# Mutational analysis of a minibinder against putative SanC from Xenorhabdus

Target sequence, putative SanC: MSKNPLQEITYEYPMVFTQLQKEKEPFEWFCSNHFLPSNVFKRLQAEFPHIGYRQSHREEGDGKYYSTWDLLAVDNGIPEPETWNNLTPAWKAMLKVILSDGYRHYFSTLMERDLSTSRLHVRFTIYHENCWLAPHCDRPDKILTQTLYFPTGNIEGGELLILGSSDPDDIKEAVAPSPNRSVILLPSSRSWHSVRKVVPGSQHARRALLLHYVISENL

Starting minibinder, 66 residues: MSRYINLSRSEALFFLGLLIAMLSDDEDSEDFIDELLESYRRGDVRIDYDKASPKVREILEAYFDV

Co-folded model of the target and the binder:
Amino acid sequence: MSKNPLQEITYEYPMVFTQLQKEKEPFEWFCSNHFLPSNVFKRLQAEFPHIGYRQSHREEGDGKYYSTWDLLAVDNGIPEPETWNNLTPAWKAMLKVILSDGYRHYFSTLMERDLSTSRLHVRFTIYHENCWLAPHCDRPDKILTQTLYFPTGNIEGGELLILGSSDPDDIKEAVAPSPNRSVILLPSSRSWHSVRKVVPGSQHARRALLLHYVISENL
Amino acid sequence: MSRYINLSRSEALFFLGLLIAMLSDDEDSEDFIDELLESYRRGDVRIDYDKASPKVREILEAYFDV
């Protein structure tokens, strides 16, 4: 079959993601409050992976300060075998869509950013109580970052903070990690952001799917 | 007796994208995907589970209790 049916429906994909709100200040970013169809989201949320996470914690050392739990799903375009063996069929299917040329092409067109030479990295991340991420810009080789939230309930703290500078108090927007919300960041030297600490004693976790399209500069 | 799954417009777009991404190489699924696209264009998407190929059934079962 030489016909690409996805090209025939790519102009329709904005209807699925029409809730995307583009911001230009302090840098380019996007937000959708309803990224996936409700039934798809509910299935993925109920089946969000719960095993295999590794804690990452740094308080001073190499310029990064964070505390998170991470589960690697796709490394440089390649599915991580142990993770995929433990995923449900719904999550495997979702990650196959995310890995597809159609997903890449859709976002490349919508975001006006060439993703054709990039490779995909995907992680599941969890911020439990006291987890946080200090102000930073993503590395220059990350050219699009997408986060999709699957919280276990209402969370105090854990907002994505869109910053005007490296100053942690220079907050321009606070984005709650609400169910089925997605944020897309177009990294640059101005793309300062952080994650506010999830308050001590929180009964709920900030769970997210995190995607990076990364330029393969070693090619 | 056929089993049917009714899809909203957004569900239909998502599943069309999913089917195309996962099964574009699968000749047994070509006709099903084309029929689903035509149903989407008509504005009334109903999937006949019993006519779906085994690979399409697997994907449907990931999201629906059939």

The site combines a helical surface of the target, including Val40, Ala90, Ala93, Met94 and Val97, with a loop near its N terminus. Target Arg43 and Lys96 add positive charge beside the nonpolar residues. In the starting complex, binder helix 1 spans both regions, helix 2 meets the loop, and helix 3 lies against target Val40, Arg43, Pro89 and Ala90.

All structures and effects reported here are computed predictions, plausible but untested by experiment. Each design is built on and compared with the baseline, the best design up to that point.

## 1. Tyr63 to Phe

The predicted effect of mutating binder Tyr63 to Phe is to improve binding over the starting design. On helix 3, the tyrosine rests against target Val40, Arg43 and Ala90 and hydrogen-bonds to the Ala90 backbone. Phenylalanine gives up that bond, keeps the packing and also reaches target Leu44 and Ala93, while binder Ile20 loses contact with target Pro5. Removing the hydroxyl probably lets the ring settle more fully into this largely nonpolar pocket. Phe63 is carried forward.

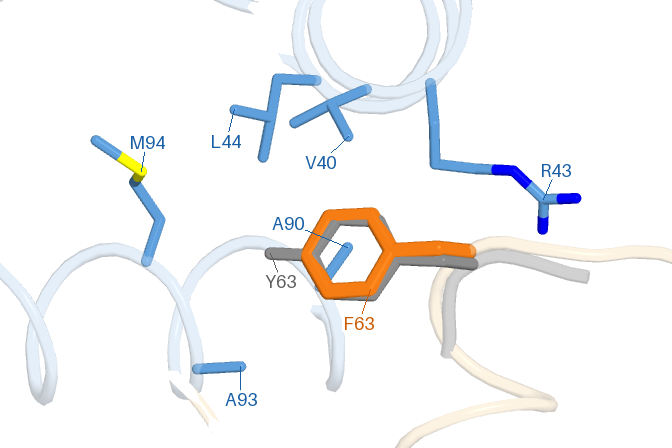
Tyr63 to Phe, with the old side chain in gray, the new one in orange, and target Val40, Arg43, Leu44, Ala90 and Ala93 in blue. Only one of the repeated predictions is pictured each time, with dashes for its possible hydrogen bonds; a bond that most other predictions lack is treated as absent in the text.

## 2. Ile20 to Gln

Checked computationally, binder Ile20 to Gln looks about neutral. Isoleucine on helix 1 contacts target Leu6, and glutamine retains Leu6 while adding Thr10. Elsewhere, binder Tyr40 gains target Tyr13, and binder Glu11 loses its packing against target Pro37. These changes may offset one another, and the baseline keeps Ile20.

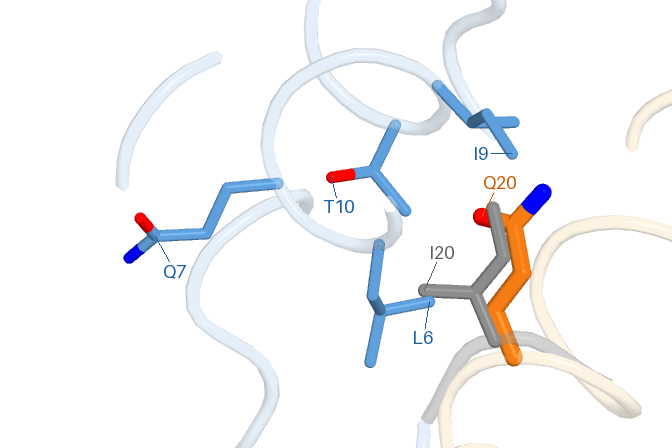
Ile20 to Gln beside target Leu6, Gln7, Ile9 and Thr10.

## 3. Glu11 to Phe and Ile20 to Met

In the model, mutating Glu11 to Phe and Ile20 to Met makes the binder adhere far less well. In the baseline, these helix 1 residues have separate partners: Glu11 lies against target Pro37 and hydrogen-bonds to Asn39, while Ile20 meets target Leu6. The variant cannot be placed reliably, so its contacts are unknown. Phenylalanine cannot reproduce the bond to Asn39, which offers one explanation, but neither mutation is tested alone. Both are dropped.

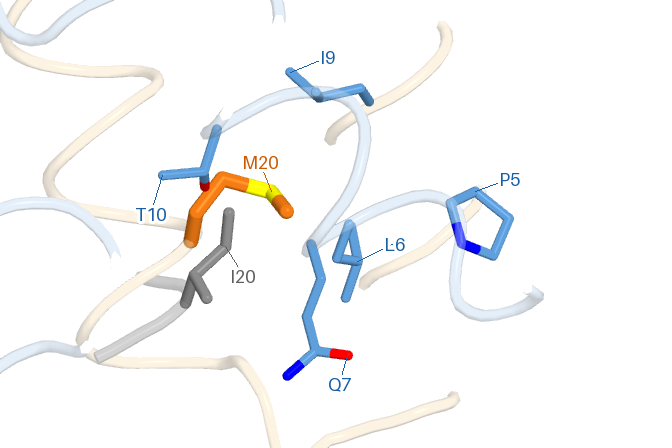
Ile20 to Met beside target Pro5, Leu6, Gln7, Ile9 and Thr10.

## 4. Leu13 to Phe

For binder Leu13 to Phe, the computed verdict is strongly detrimental. Leucine on helix 1 sits against Val16 in the target loop, whereas the phenylalanine variant has no dependable binding arrangement. A larger, rigid ring may not fit between the helix and the loop. Leu13 stays.

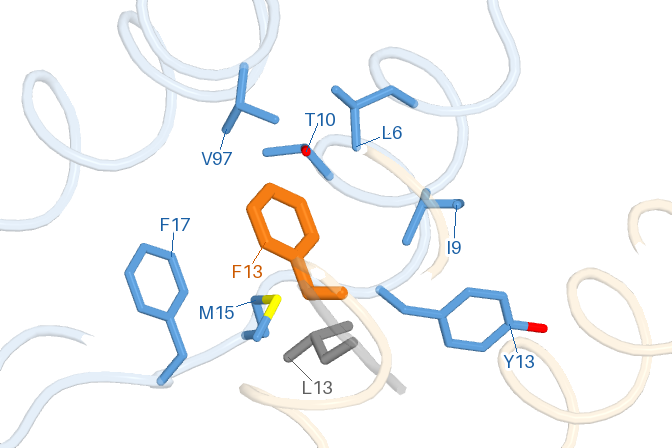
Leu13 to Phe among target residues including Ile9, Tyr13, Met15 and Phe17.

## 5. Glu61 to Gln

Relative to the baseline, binder Glu61 to Gln leaves the predicted association essentially unaltered. Both side chains on helix 3 only graze target Arg43. The negative charge apparently contributes little at this peripheral position, despite the nearby arginine, and the mutation is not adopted.

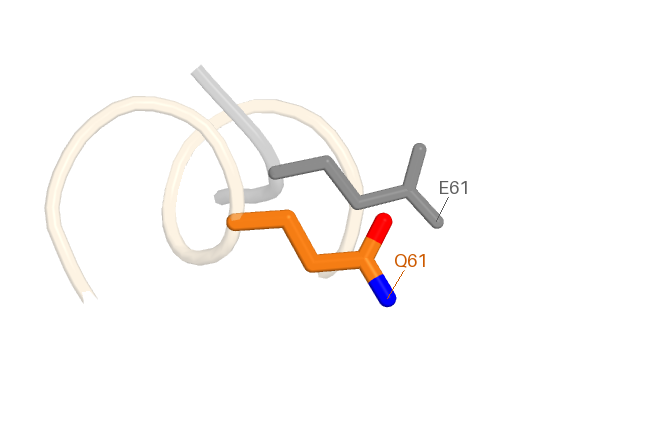
Glu61 to Gln, with no target residue near enough to be drawn.

## 6. Arg41 to Leu

With binder Arg41 mutated to Leu, the expected affinity is about that of the baseline. This helix 2 arginine forms a salt bridge with target Glu8 in the starting design, but in the current baseline it merely brushes target Pro5. Leucine makes similarly marginal contact with target Tyr13. With neither side chain well engaged, there is presumably little to gain or lose, and Arg41 remains.

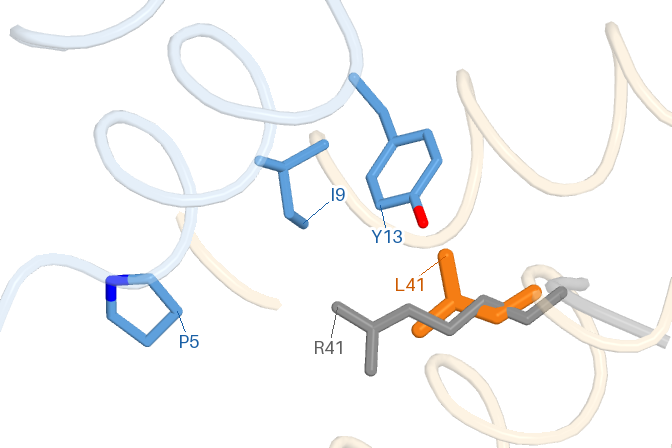
Arg41 to Leu near target Pro5, Ile9 and Tyr13.

## 7. Leu13 to Ile

Mutating binder Leu13 to Ile does essentially nothing to predicted binding. Leucine's packing against target Val16 gives way to light contact with Tyr13, Val16 and Phe17, and binder Tyr40 picks up target Tyr13. Together with the phenylalanine result, this suggests that position 13 accepts different branching more readily than added aromatic bulk. The baseline is unchanged.

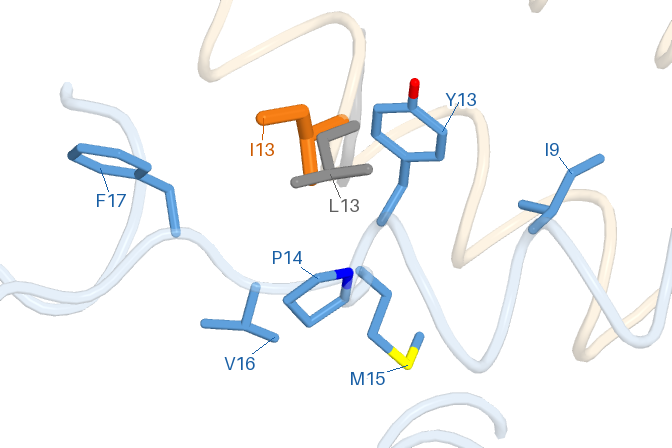
Leu13 to Ile beside target Ile9 and Tyr13 through Phe17.

## 8. Phe64 to Pro

Examined in silico, binder Phe64 to Pro looks like a major setback. Phe64 lies in the loop after helix 3 and only skims target Arg43, yet the proline variant yields no trustworthy complex. That faint contact does not explain the loss. Proline restricts the backbone and removes an amide hydrogen, so it might disturb the placement of neighboring Phe63. The mutation is discarded.

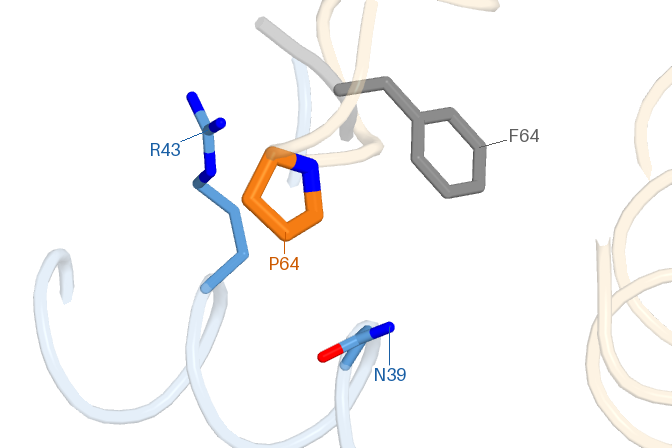
Phe64 to Pro, laid onto the earlier design's pose, with target Asn39 and Arg43.

## 9. Arg41 to Ile and Phe63 to Leu

Together, Arg41 to Ile and Phe63 to Leu greatly loosen the binder's modelled hold on the target. Beforehand, Arg41 hardly reaches target Pro5, while Phe63 engages target Val40, Arg43, Leu44, Ala90 and Ala93. Afterward, the binder's position is too uncertain to assign contacts. Because position 41 tolerates leucine, loss of the ring at 63 is the likelier cause, although the paired mutations do not establish this. Neither is kept.

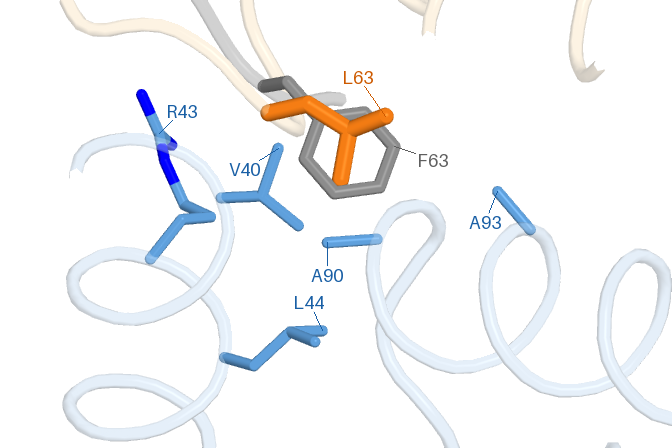
Phe63 to Leu with target Val40, Arg43, Leu44, Ala90 and Ala93.

## 10. Phe64 to Ile

Binder Phe64 to Ile is evaluated as detrimental to predicted binding. Isoleucine, like phenylalanine, makes only glancing contact with target Arg43, but the binder shifts and its Glu11 no longer rests on target Pro37. Since proline is also unfavorable here, this loop residue may help set the binder's orientation in a way its direct contacts do not reveal. Phe64 is retained.

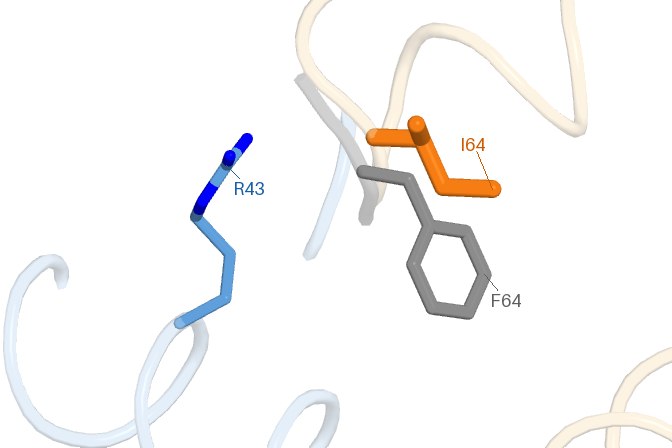
Phe64 to Ile beside target Arg43.

## 11. Ala21 to Leu and Arg41 to His

Compared with the baseline, binder Ala21 to Leu with Arg41 to His greatly weakens the predicted association. Ala21 on helix 1 fits against target Val97, and Arg41 has minimal contact with target Pro5. No reliable placement emerges for the variant. Leucine could crowd a spot where a methyl group already reaches the target, but a contribution from histidine cannot be excluded. Both mutations are set aside.

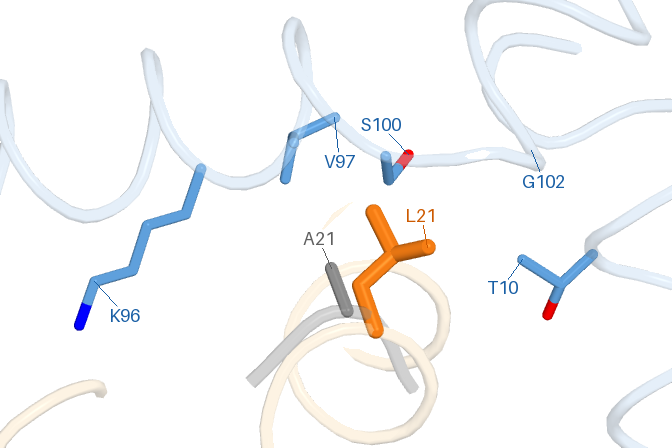
Ala21 to Leu, laid onto the earlier design's pose, with target Thr10, Lys96, Val97, Ser100 and Gly102.

## 12. Tyr40 to Leu and Ala62 to Leu

With binder Tyr40 to Leu and Ala62 to Leu, the expected affinity is far higher than the baseline's. Position 40 on helix 2 only brushes target Ile9, both before and after. On helix 3, Ala62 contacts target Pro89 and Ala90, whereas Leu62 packs against Pro89 and forms a hydrogen bond through its backbone with target Arg43. Binder Phe64 gains target Val40, although binder Phe63 loses target Ala93 and binder Asp65 loses its salt bridge with Arg43.

The changes cluster around the end of helix 3, suggesting that the larger side chain at 62 reseats this segment favorably. Leu40 could also act indirectly, so the gain belongs to the pair. Both mutations join Phe63 in the new baseline.

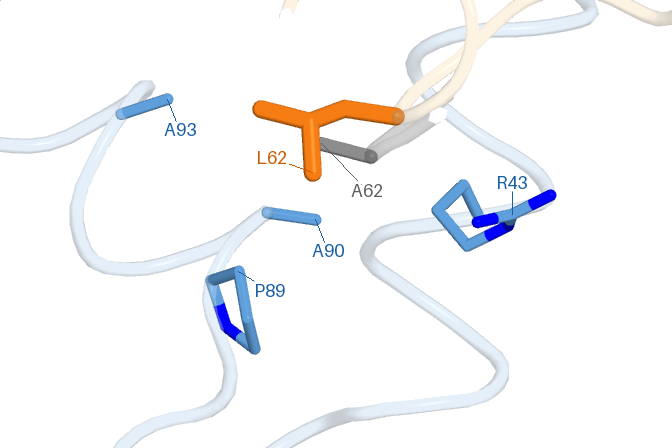
Ala62 to Leu with target Arg43, Pro89, Ala90 and Ala93.

## 13. Gly17 to Ser

Binder Gly17 to Ser has almost no effect on computed binding. Glycine on helix 1 lies just within reach of target Pro14, Met15 and Val97, and serine packs directly against Val97. There seems to be room for a small side chain, but a hydroxyl beside valine may offer little benefit. Gly17 stays.

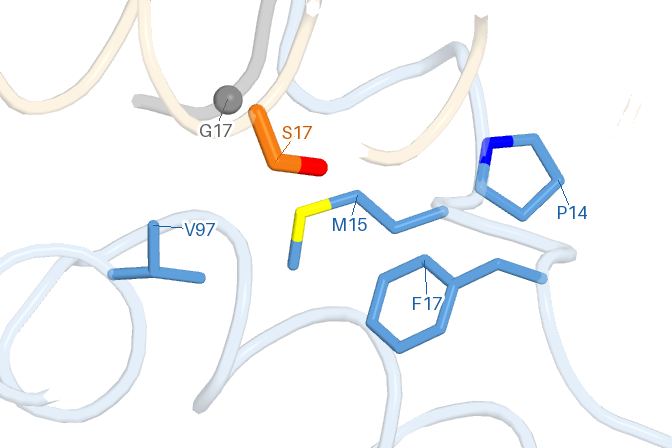
Gly17 to Ser with target Pro14, Met15, Phe17 and Val97.

## 14. Met22 to Asp

Tested in the model, binder Met22 to Asp looks like a step down. Methionine on helix 1 lies against target Ala93 and Lys96, and aspartate exchanges this packing for a salt bridge with Lys96. Binder Leu13 also gains target Tyr13, and binder Ile20 gains target Leu6 and Gln7. The new contacts apparently fail to repay the lost nonpolar packing, and aspartate's low helix propensity may add to the cost. Met22 is kept.

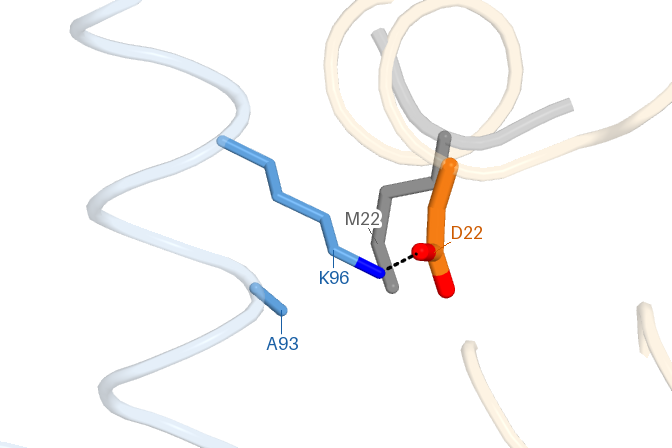
Met22 to Asp beside target Ala93 and Lys96.

## 15. Phe63 to Met

As modelled, Phe63 to Met leaves the binder far less firmly attached. Phenylalanine contacts target Val40, Arg43, Leu44 and Ala90, of which methionine keeps only Val40 and Ala90. New packing of binder Leu16 on target Ile9, and of binder Arg41 on target Tyr13, does not compensate. A slender, flexible chain probably fills this pocket less well than a flat ring. The baseline retains Phe63.

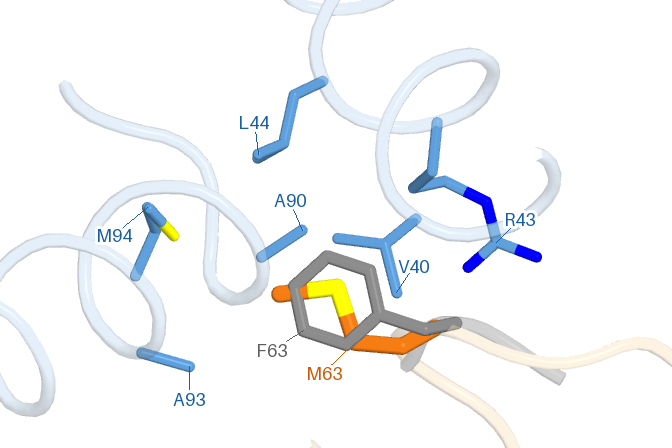
Phe63 to Met with target Val40, Arg43, Leu44, Ala90, Ala93 and Met94.

## Final design and interface preferences

The best design is design 12, which carries Tyr40 to Leu, Ala62 to Leu and Tyr63 to Phe and is predicted to bind far better than the starting minibinder.

Final sequence: MSRYINLSRSEALFFLGLLIAMLSDDEDSEDFIDELLESLRRGDVRIDYDKASPKVREILELFFDV

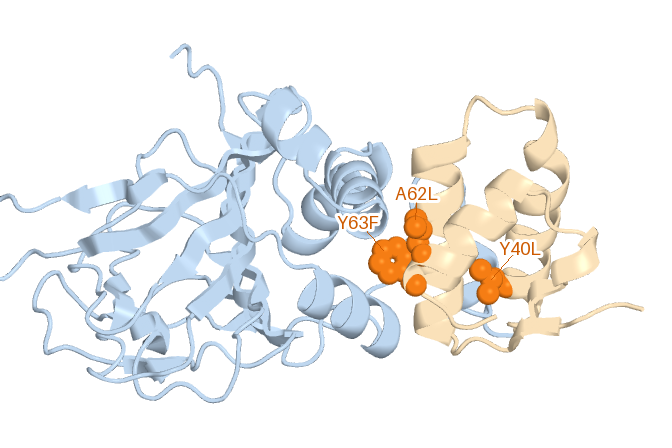
The final complex, with the target in pale blue, the binder in pale orange and the side chains that differ from the start as orange spheres.

In this confidently modelled complex, binder Phe14, Leu18, Ala21 and Met22 cover the target's helical surface, and binder Glu11 hydrogen-bonds to target Asn39. Binder Leu13, Leu16, Ile20, Ile33 and Leu37 line the N-terminal loop, where binder Asp34 hydrogen-bonds to target Tyr11 and binder Arg41 to the backbone of target Ile9. Binder Leu62, Phe63 and Phe64 engage the region around target Val40, Arg43 and Pro89.

The predictions favor a phenylalanine ring at binder position 63, phenylalanine at 64, and leucines at 40 and 62 as a pair. They also favor a medium aliphatic side chain at 13 and methionine's nonpolar packing over a salt bridge at 22. Positions 17, 20, 41 and 61 each tolerate the single mutation tried, without benefit. The predictions argue against aromatic bulk at 13, aspartate at 22, methionine at 63, and proline or isoleucine at 64. Phenylalanine at 11 and leucine at 21 or 63 also warrant caution, though the evidence against them comes only from paired mutations.